# Mutating a minibinder against a Eurotiales SGNH hydrolase-type esterase domain-containing protein

Target sequence: MASPAEAANMLLIASLGSSFAAGPDIPPQIEPKSAMRSGRNYPNLLAIHLDAILTDRTVSGATLLNITTEEQQTFGDTFPTQLSGLPDYTNIVTLTAGGNDLNYIGGIISEACGAEIDPSPLTPSQLEERLGEVLDEIHKRAPRAHVFLVEYLAVLGPDTKPERDIPLTQERIDYHRNVASILQNAYVVAAKARSPWCERVPIHELSQGHALGSKEPWVGSLTSGPLLHPNATGMKVIADILIDRTEKILSSKTLL

Starting minibinder: MSKSLERLREILERLEENGDNEFKKKVLEYVSMSGRLPKSLEDFEALYEAYPERFEKNFPDFDR

This is the structural model for those sequences.
Amino acid sequence: MASPAEAANMLLIASLGSSFAAGPDIPPQIEPKSAMRSGRNYPNLLAIHLDAILTDRTVSGATLLNITTEEQQTFGDTFPTQLSGLPDYTNIVTLTAGGNDLNYIGGIISEACGAEIDPSPLTPSQLEERLGEVLDEIHKRAPRAHVFLVEYLAVLGPDTKPERDIPLTQERIDYHRNVASILQNAYVVAAKARSPWCERVPIHELSQGHALGSKEPWVGSLTSGPLLHPNATGMKVIADILIDRTEKILSSKTLL
Amino acid sequence: MSKSLERLREILERLEENGDNEFKKKVLEYVSMSGRLPKSLEDFEALYEAYPERFEKNFPDFDR
């Protein structure tokens, strides 16, 4: 292991979150297999390009509480909280989470299968509170880190057509698009309150023309994976944006 | 609609008929986590290993 002085001269990235960061079904799926994490997710693409040291703690299925206070029980494994052992000298943290707290993708899949969905377990205020607690704990543990709060790629968008792309009515598509908007609004509020160390990356808006039913989707469909999750193109777009933003930070020498 | 989505619907309907709402949530969680629709018994192996009694109760022809 590099000495503390040598570690301070390297770019150290920690990545946190759930399936929209982890990259289920994008080859290669890497160890531990139960995390359903890709070696080609946006954290890995970012770290490879920057020649950075990456600690990828993303786990598909994670909630915001799984980052700070609750161990995650998966099929066959228990994961410690994702912030366990975060080094205080971490330079960059990426975070994509909160969808599972709202049952976002699970709700879409459940309704598409004809099942009733549970009411959202959280109000928008409760989601904002959980997100803020995660961000504040990141900053406490890694006070030098620049935090990228990376929004979810749009799954349902303006080109998504009822029955053609997903077996839902337009009213139910609109309902689930509103769930995504609640998540995006929580990101807007949380990052604004934590400027300048927390920077929101506006993926939700930028990806509207690449949702399900578009000509070049950044998410998988019902017939091509990853099902209602980022595909390889979507991950690369996110990584390219993060590369550009990170390089600007490094060239400015005003990281704090 | 794809055959995989139809298969998932059938699984969820059986779970609802059996009143096993907790296992229904686990199946949906698995699909959400994996980004894959279950296309074969192979896709259920992790569910079976985690919940063998519930799997056998809801899908008694699984091994046949």

All structures and outcomes here were computed rather than measured, and real binding may differ.

## G35A

G35A was predicted to make the binder stickier toward the target. In the loop after binder helix 2, the glycine had offered only a backbone hydrogen bond to target L227. Alanine kept that bond and packed against target P24, P226, L227 and H229, while binder L37 picked up target L222. The added methyl probably filled a small hollow among these loop residues. This candidate became the template, the design on which further mutations were made.

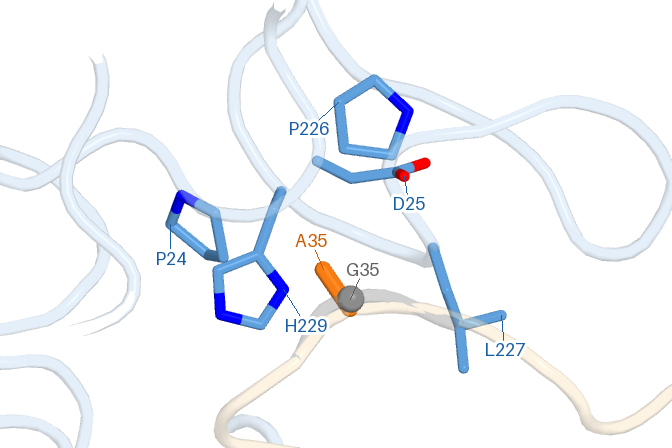
G35A near target P24, P226, L227 and H229, with the old side chain gray, the new one orange and target residues blue. Only one of the repeated predictions is pictured each time, with dashes for its possible hydrogen bonds; only those that persist from model to model count as bonds in the text.

## S32M and M33N

With S32M and M33N adopted together in helix 2, the target was expected to be held about as tightly as before. M32 traded the serine's backbone hydrogen bond to target H229 for packing against target I105, G106 and I109. N33 hydrogen-bonded to target S60 and still touched F75, but lost the methionine's contacts with target M36, G61 and T74. A gain may have offset a loss, though the pair alone could not show that. The template was unchanged.

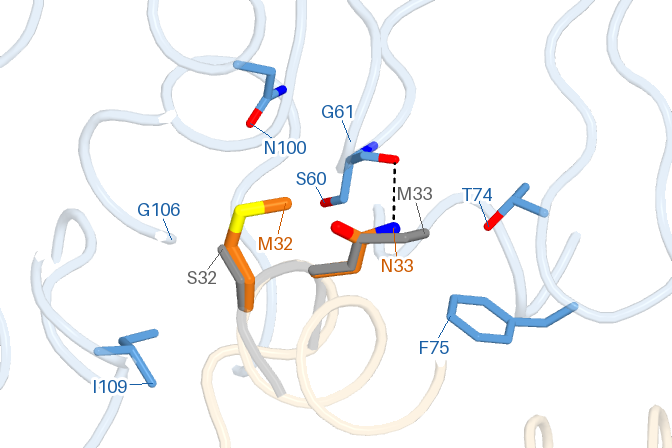
S32M and M33N beside target S60, G61, T74, F75, G106 and I109.

## A35L

A35L sharply lowered the predicted affinity relative to the template. The alanine had fitted among target P24, P226, L227 and H229, whereas the leucine candidate could not be placed reliably on the target. The hollow presumably had room for a methyl but not for a branched side chain, however hydrophobic. Alanine stayed.

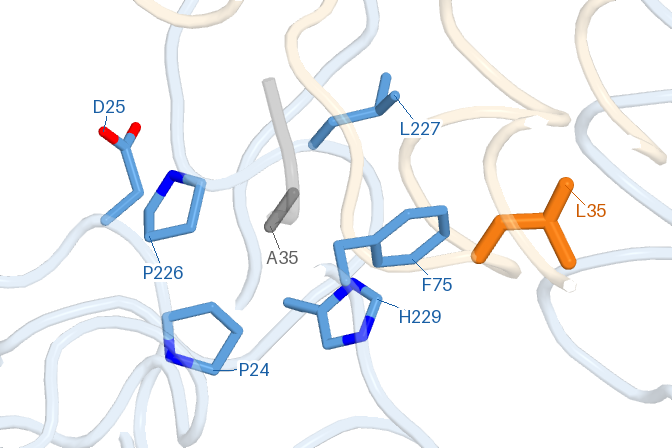
A35L laid onto the template's pose, near target P24, P226, L227 and H229.

## L47Y

For L47Y, the computed consequence was much worse binding. Leucine in binder helix 3 had packed against target F75, and with tyrosine no trustworthy arrangement of the complex emerged. A longer, rigid ring with a hydroxyl may have crowded the phenylalanine or disturbed the binder's own packing. The mutation was dropped.

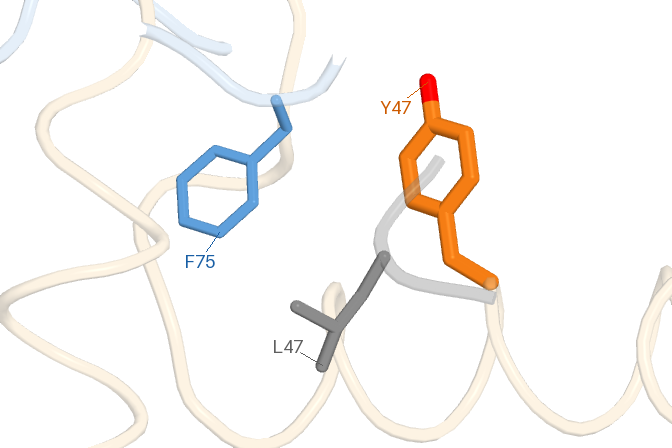
L47Y laid onto the template's pose, beside target F75.

## R9K

The model suggested that R9K had little effect on recognition of the target. Arginine in binder helix 1 had packed on target C113 and hydrogen-bonded to its backbone. Lysine kept the packing without the bond, which therefore seemed to contribute little. The template retained R9.

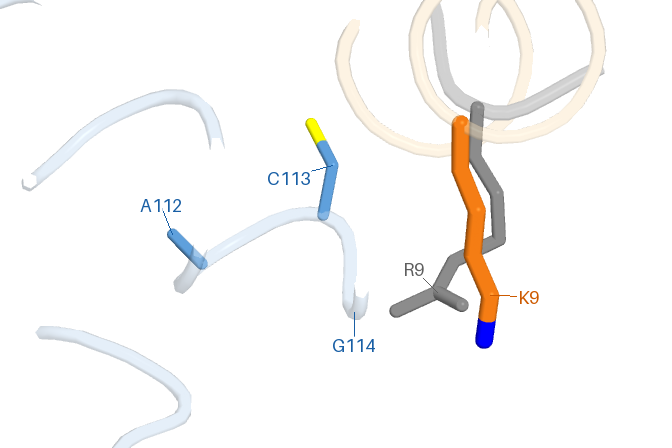
R9K next to target A112, C113 and G114.

## S32M

On its own, S32M rendered the binder stickier in the prediction. The serine's backbone hydrogen bond to target H229 gave way to packing against H229 and the target's helical I105, G106 and I109. Binder L5 also gained contact with target C113, while binder M33 lost target M36.

A flexible, nonpolar side chain plausibly suited this patch, where the glycine leaves room beside the isoleucines. The result also implied that M33N had cancelled the benefit in the earlier pair. This candidate became the template.

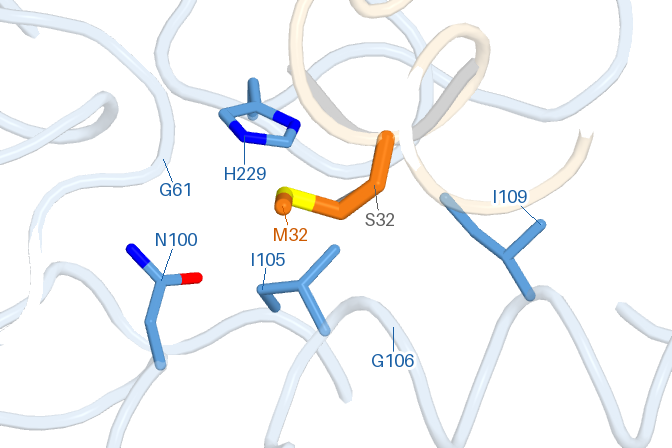
S32M among target I105, G106, I109 and H229.

## E29Q and A46L

Adopting E29Q and A46L was predicted to tighten the hold on the target. In helix 2, Q29 packed on target F75 as the glutamate had, but without the charge. In helix 3, A46 had only grazed F75, whereas leucine reached target K33 and S34. That reach was the more visible change, but the credit could not be divided between the mutations. Both entered the template.

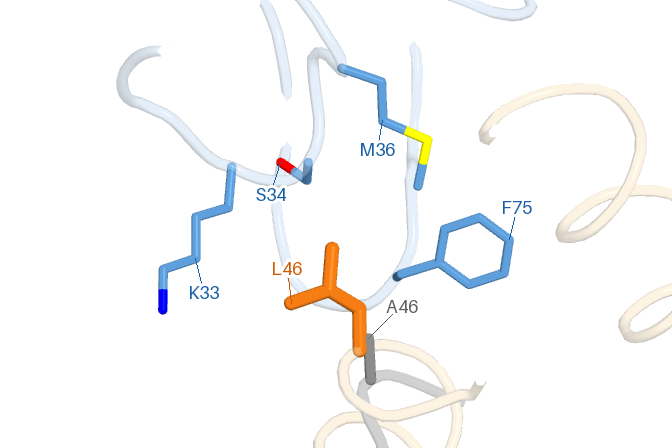
A46L with target K33, S34, M36 and F75.

## L5M and L8D

Relative to the template, L5M with L8D greatly reduced the modelled affinity. Both helix 1 leucines had packed on target C113, and L5 also on target P167. M5 kept C113 but exchanged P167 for target L222, D8 scarcely reached C113, and binder A50 lost target F75. A carboxylate on this nonpolar helix face was a likely liability, although the methionine could have contributed. Neither was kept.

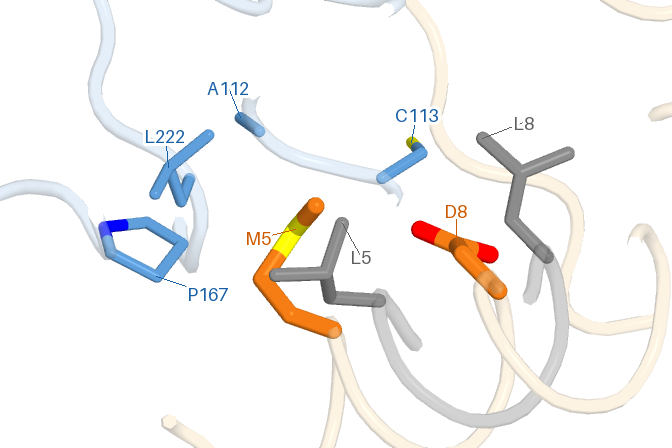
L5M and L8D near target A112, C113, P167 and L222.

## L12Y

With L12Y, predicted binding worsened. Leucine on the same face of helix 1 had rested against target C113, while tyrosine lay against target G114 and A115 instead. The ring was perhaps too large for the leucine's place, and its new neighbors offered little side-chain surface in return. L12 remained.

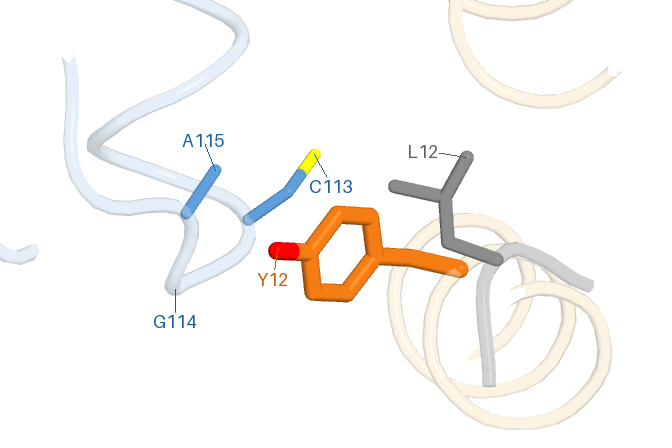
L12Y alongside target C113, G114 and A115.

## R9I

According to the model, R9I left recognition essentially unchanged. In this template the arginine hydrogen-bonded to the backbone of target A112 and packed on C113. Isoleucine preserved only the packing, suggesting that the positive charge was as dispensable as the bond. It was not carried forward.

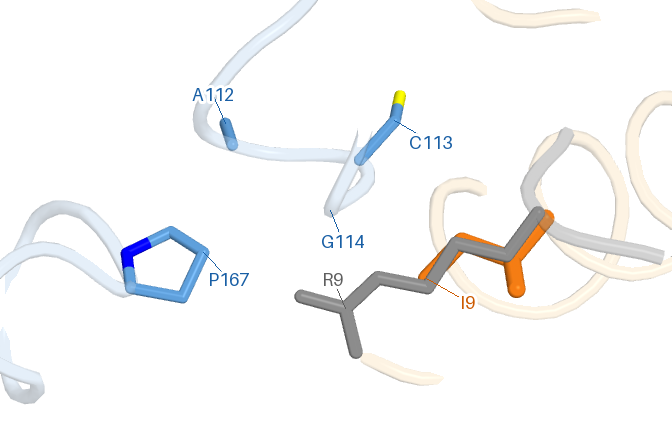
R9I near target A112, C113, G114 and P167.

## L5Q

L5Q made the binder less sticky in the calculation. Glutamine gave up the leucine's contacts with target C113 and P167 and touched target L222 instead. Binder L12 also lost C113, and binder V31 lost target I109. The polar amide probably sat poorly between cysteine and proline, loosening nearby packing. As with the methionine tried here, a move from P167 to L222 accompanied a poorer prediction. Leucine was retained.

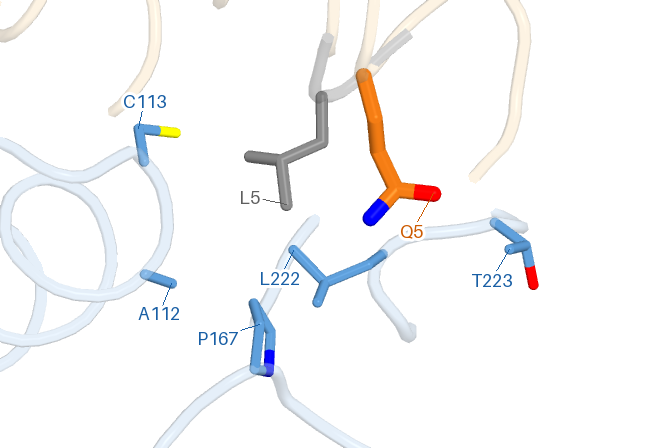
L5Q with target C113, P167 and L222.

## A35R

Were A35R adopted, the target was expected to be held far more weakly. Alanine's snug packing and backbone bond to target L227 were replaced by no dependable binding geometry at all. Together with the leucine result, this pointed to a size limit beside target P24 and P226, with arginine's charge a possible further cost. The template kept A35.

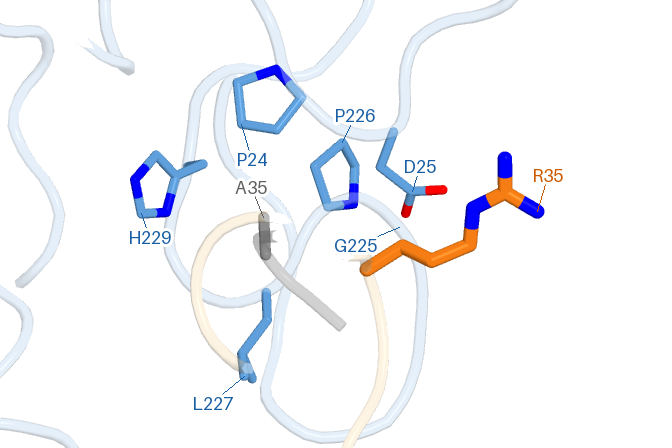
A35R laid onto the template's pose, near target P24, D25, P226, L227 and H229.

## L46V

L46V lowered the computed affinity. Leucine in helix 3 had reached both K33 and S34 of the target, but the shorter valine touched only S34. Length seemed to matter, presumably for meeting the lysine's aliphatic stem, and valine is also less favorable in a helix. This supported a role for A46L in the earlier paired gain, and leucine stayed.

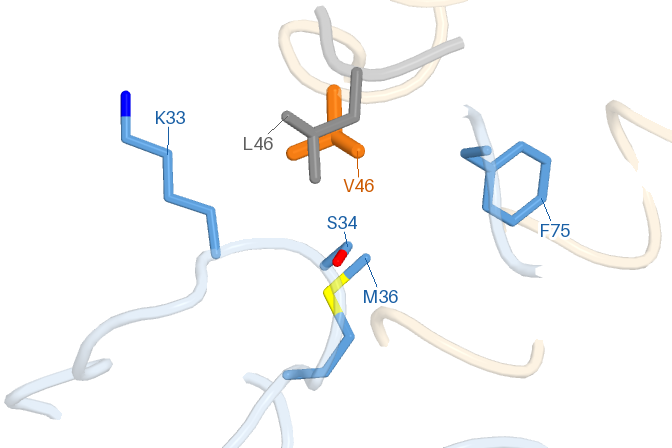
L46V beside target K33, S34, M36 and F75.

## M32S and M33G

The predicted consequence of M32S with M33G was weaker binding. S32 recovered its backbone hydrogen bond to target H229 but surrendered the packing on target I105, G106 and I109. G33 kept the backbone bond to target S60 while losing the packing on S60, G61, T74 and F75. Binder Q29 and L46 also shed contacts.

Backbone bonds apparently could not replace the buried side chains. Since S32M alone had helped, its reversal probably explained some of the loss, leaving the glycine's share uncertain. Both methionines were retained.

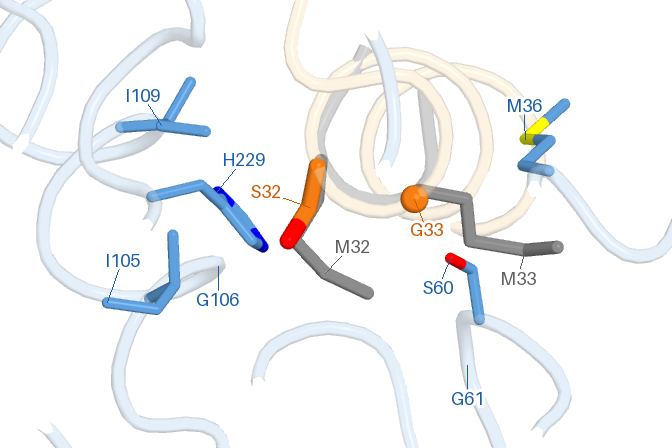
M32S and M33G with target S60, G61, I105, G106, I109 and H229.

## S34D

The model suggested that S34D neither helped nor hindered recognition appreciably. At the end of binder helix 2, aspartate packed on target M36 just as serine had. Binder M33 regained that same residue, while binder V31 lost target I109. The position may have been exposed enough to accommodate a charge. The template was unchanged.

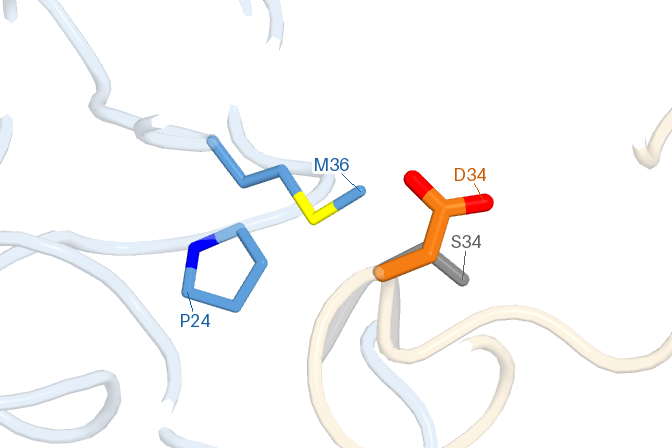
S34D near target P24 and M36.

## K25R and L28I

K25R and L28I, both in helix 2, left the binder about as sticky as before in the prediction. Arginine made contact with target D118, which the lysine had hardly reached. Isoleucine lost the leucine's packing on target S110 and only brushed G106, I109 and S110. The effects may have balanced, or both may have been small. Neither mutation was adopted.

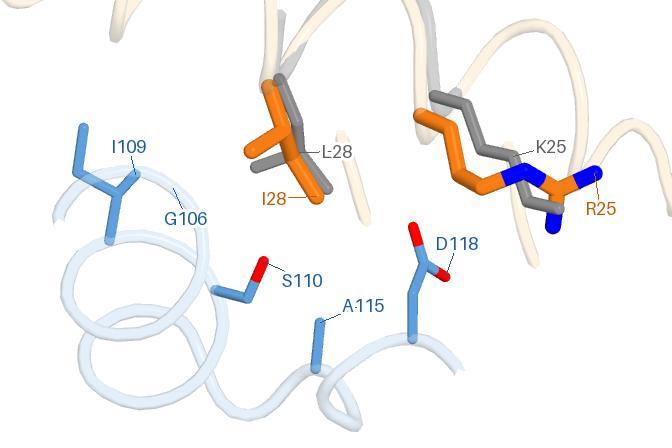
K25R and L28I near target G106, I109, S110 and D118.

## Y30G

Adopting Y30G was predicted to weaken the hold on the target greatly. The helix 2 tyrosine had packed against target M36 and F75, whereas glycine made only glancing contact with F75. Binder L46 switched from target K33 and S34 to M36 and F75, as though moving into the vacancy, and binder Q29 lost F75. Removing the ring probably hollowed out this cluster, and glycine may also have destabilized the helix. Y30 stayed.

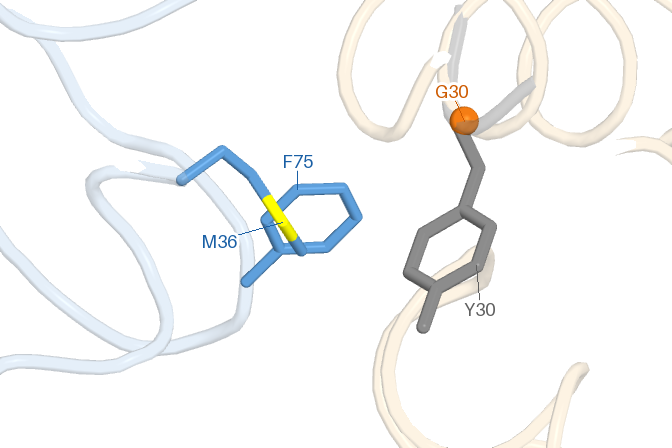
Y30G beside target M36 and F75.

## L8M and R9A

Against the template, L8M with R9A neither raised nor lowered the predicted affinity noticeably. M8 packed on target C113 as leucine had. A9 lost the backbone hydrogen bond to target A112 and most of the contact with C113, and binder V31 lost target I109. The result fitted a permissive position 9 and a position 8 satisfied by another nonpolar side chain. The template stood.

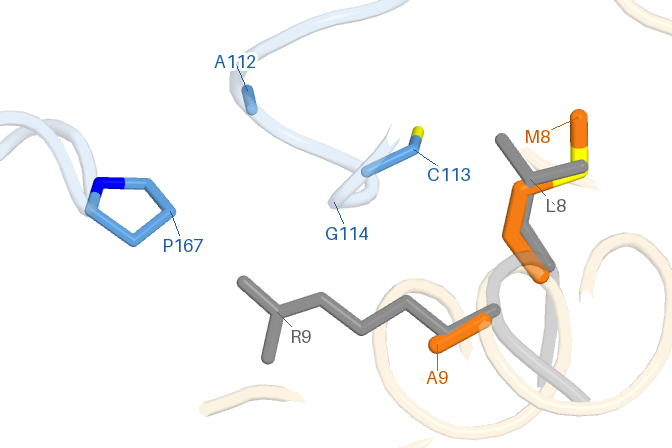
L8M and R9A near target A112, C113, G114 and P167.

## The final design and the target's preferences

The best design carried E29Q, S32M, G35A and A46L. It was predicted to bind far better than the starting minibinder, with a confidently modelled interface.

Final sequence: MSKSLERLREILERLEENGDNEFKKKVLQYVMMSARLPKSLEDFELLYEAYPERFEKNFPDFDR

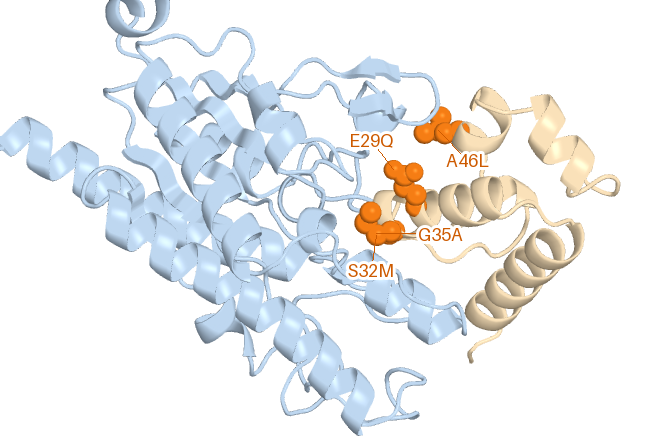
The final complex, with the target pale blue, the binder pale orange and side chains that differ from the start as orange spheres.

The predictions favored nonpolar side chains sized to each patch. Binder position 35 needed to be small, with alanine preferred among target P24, P226, L227 and H229, and leucine and arginine strongly disfavored. Position 32 did better with methionine than serine against the target helix bearing I105, G106 and I109. Around target F75, the predictions favored keeping binder Y30, L47 and probably M33, avoiding glycine at 30 and tyrosine at 47. Position 46 benefited from leucine's reach to target K33 and S34.

On binder helix 1, the predictions favored leucines at 5 and 12 and a nonpolar residue at 8, all gathered around target C113. Glutamine at 5, tyrosine at 12 and probably aspartate at 8 were best avoided. Position 9 tolerated varied side chains and position 34 accepted a charge, but neither offered a predicted gain.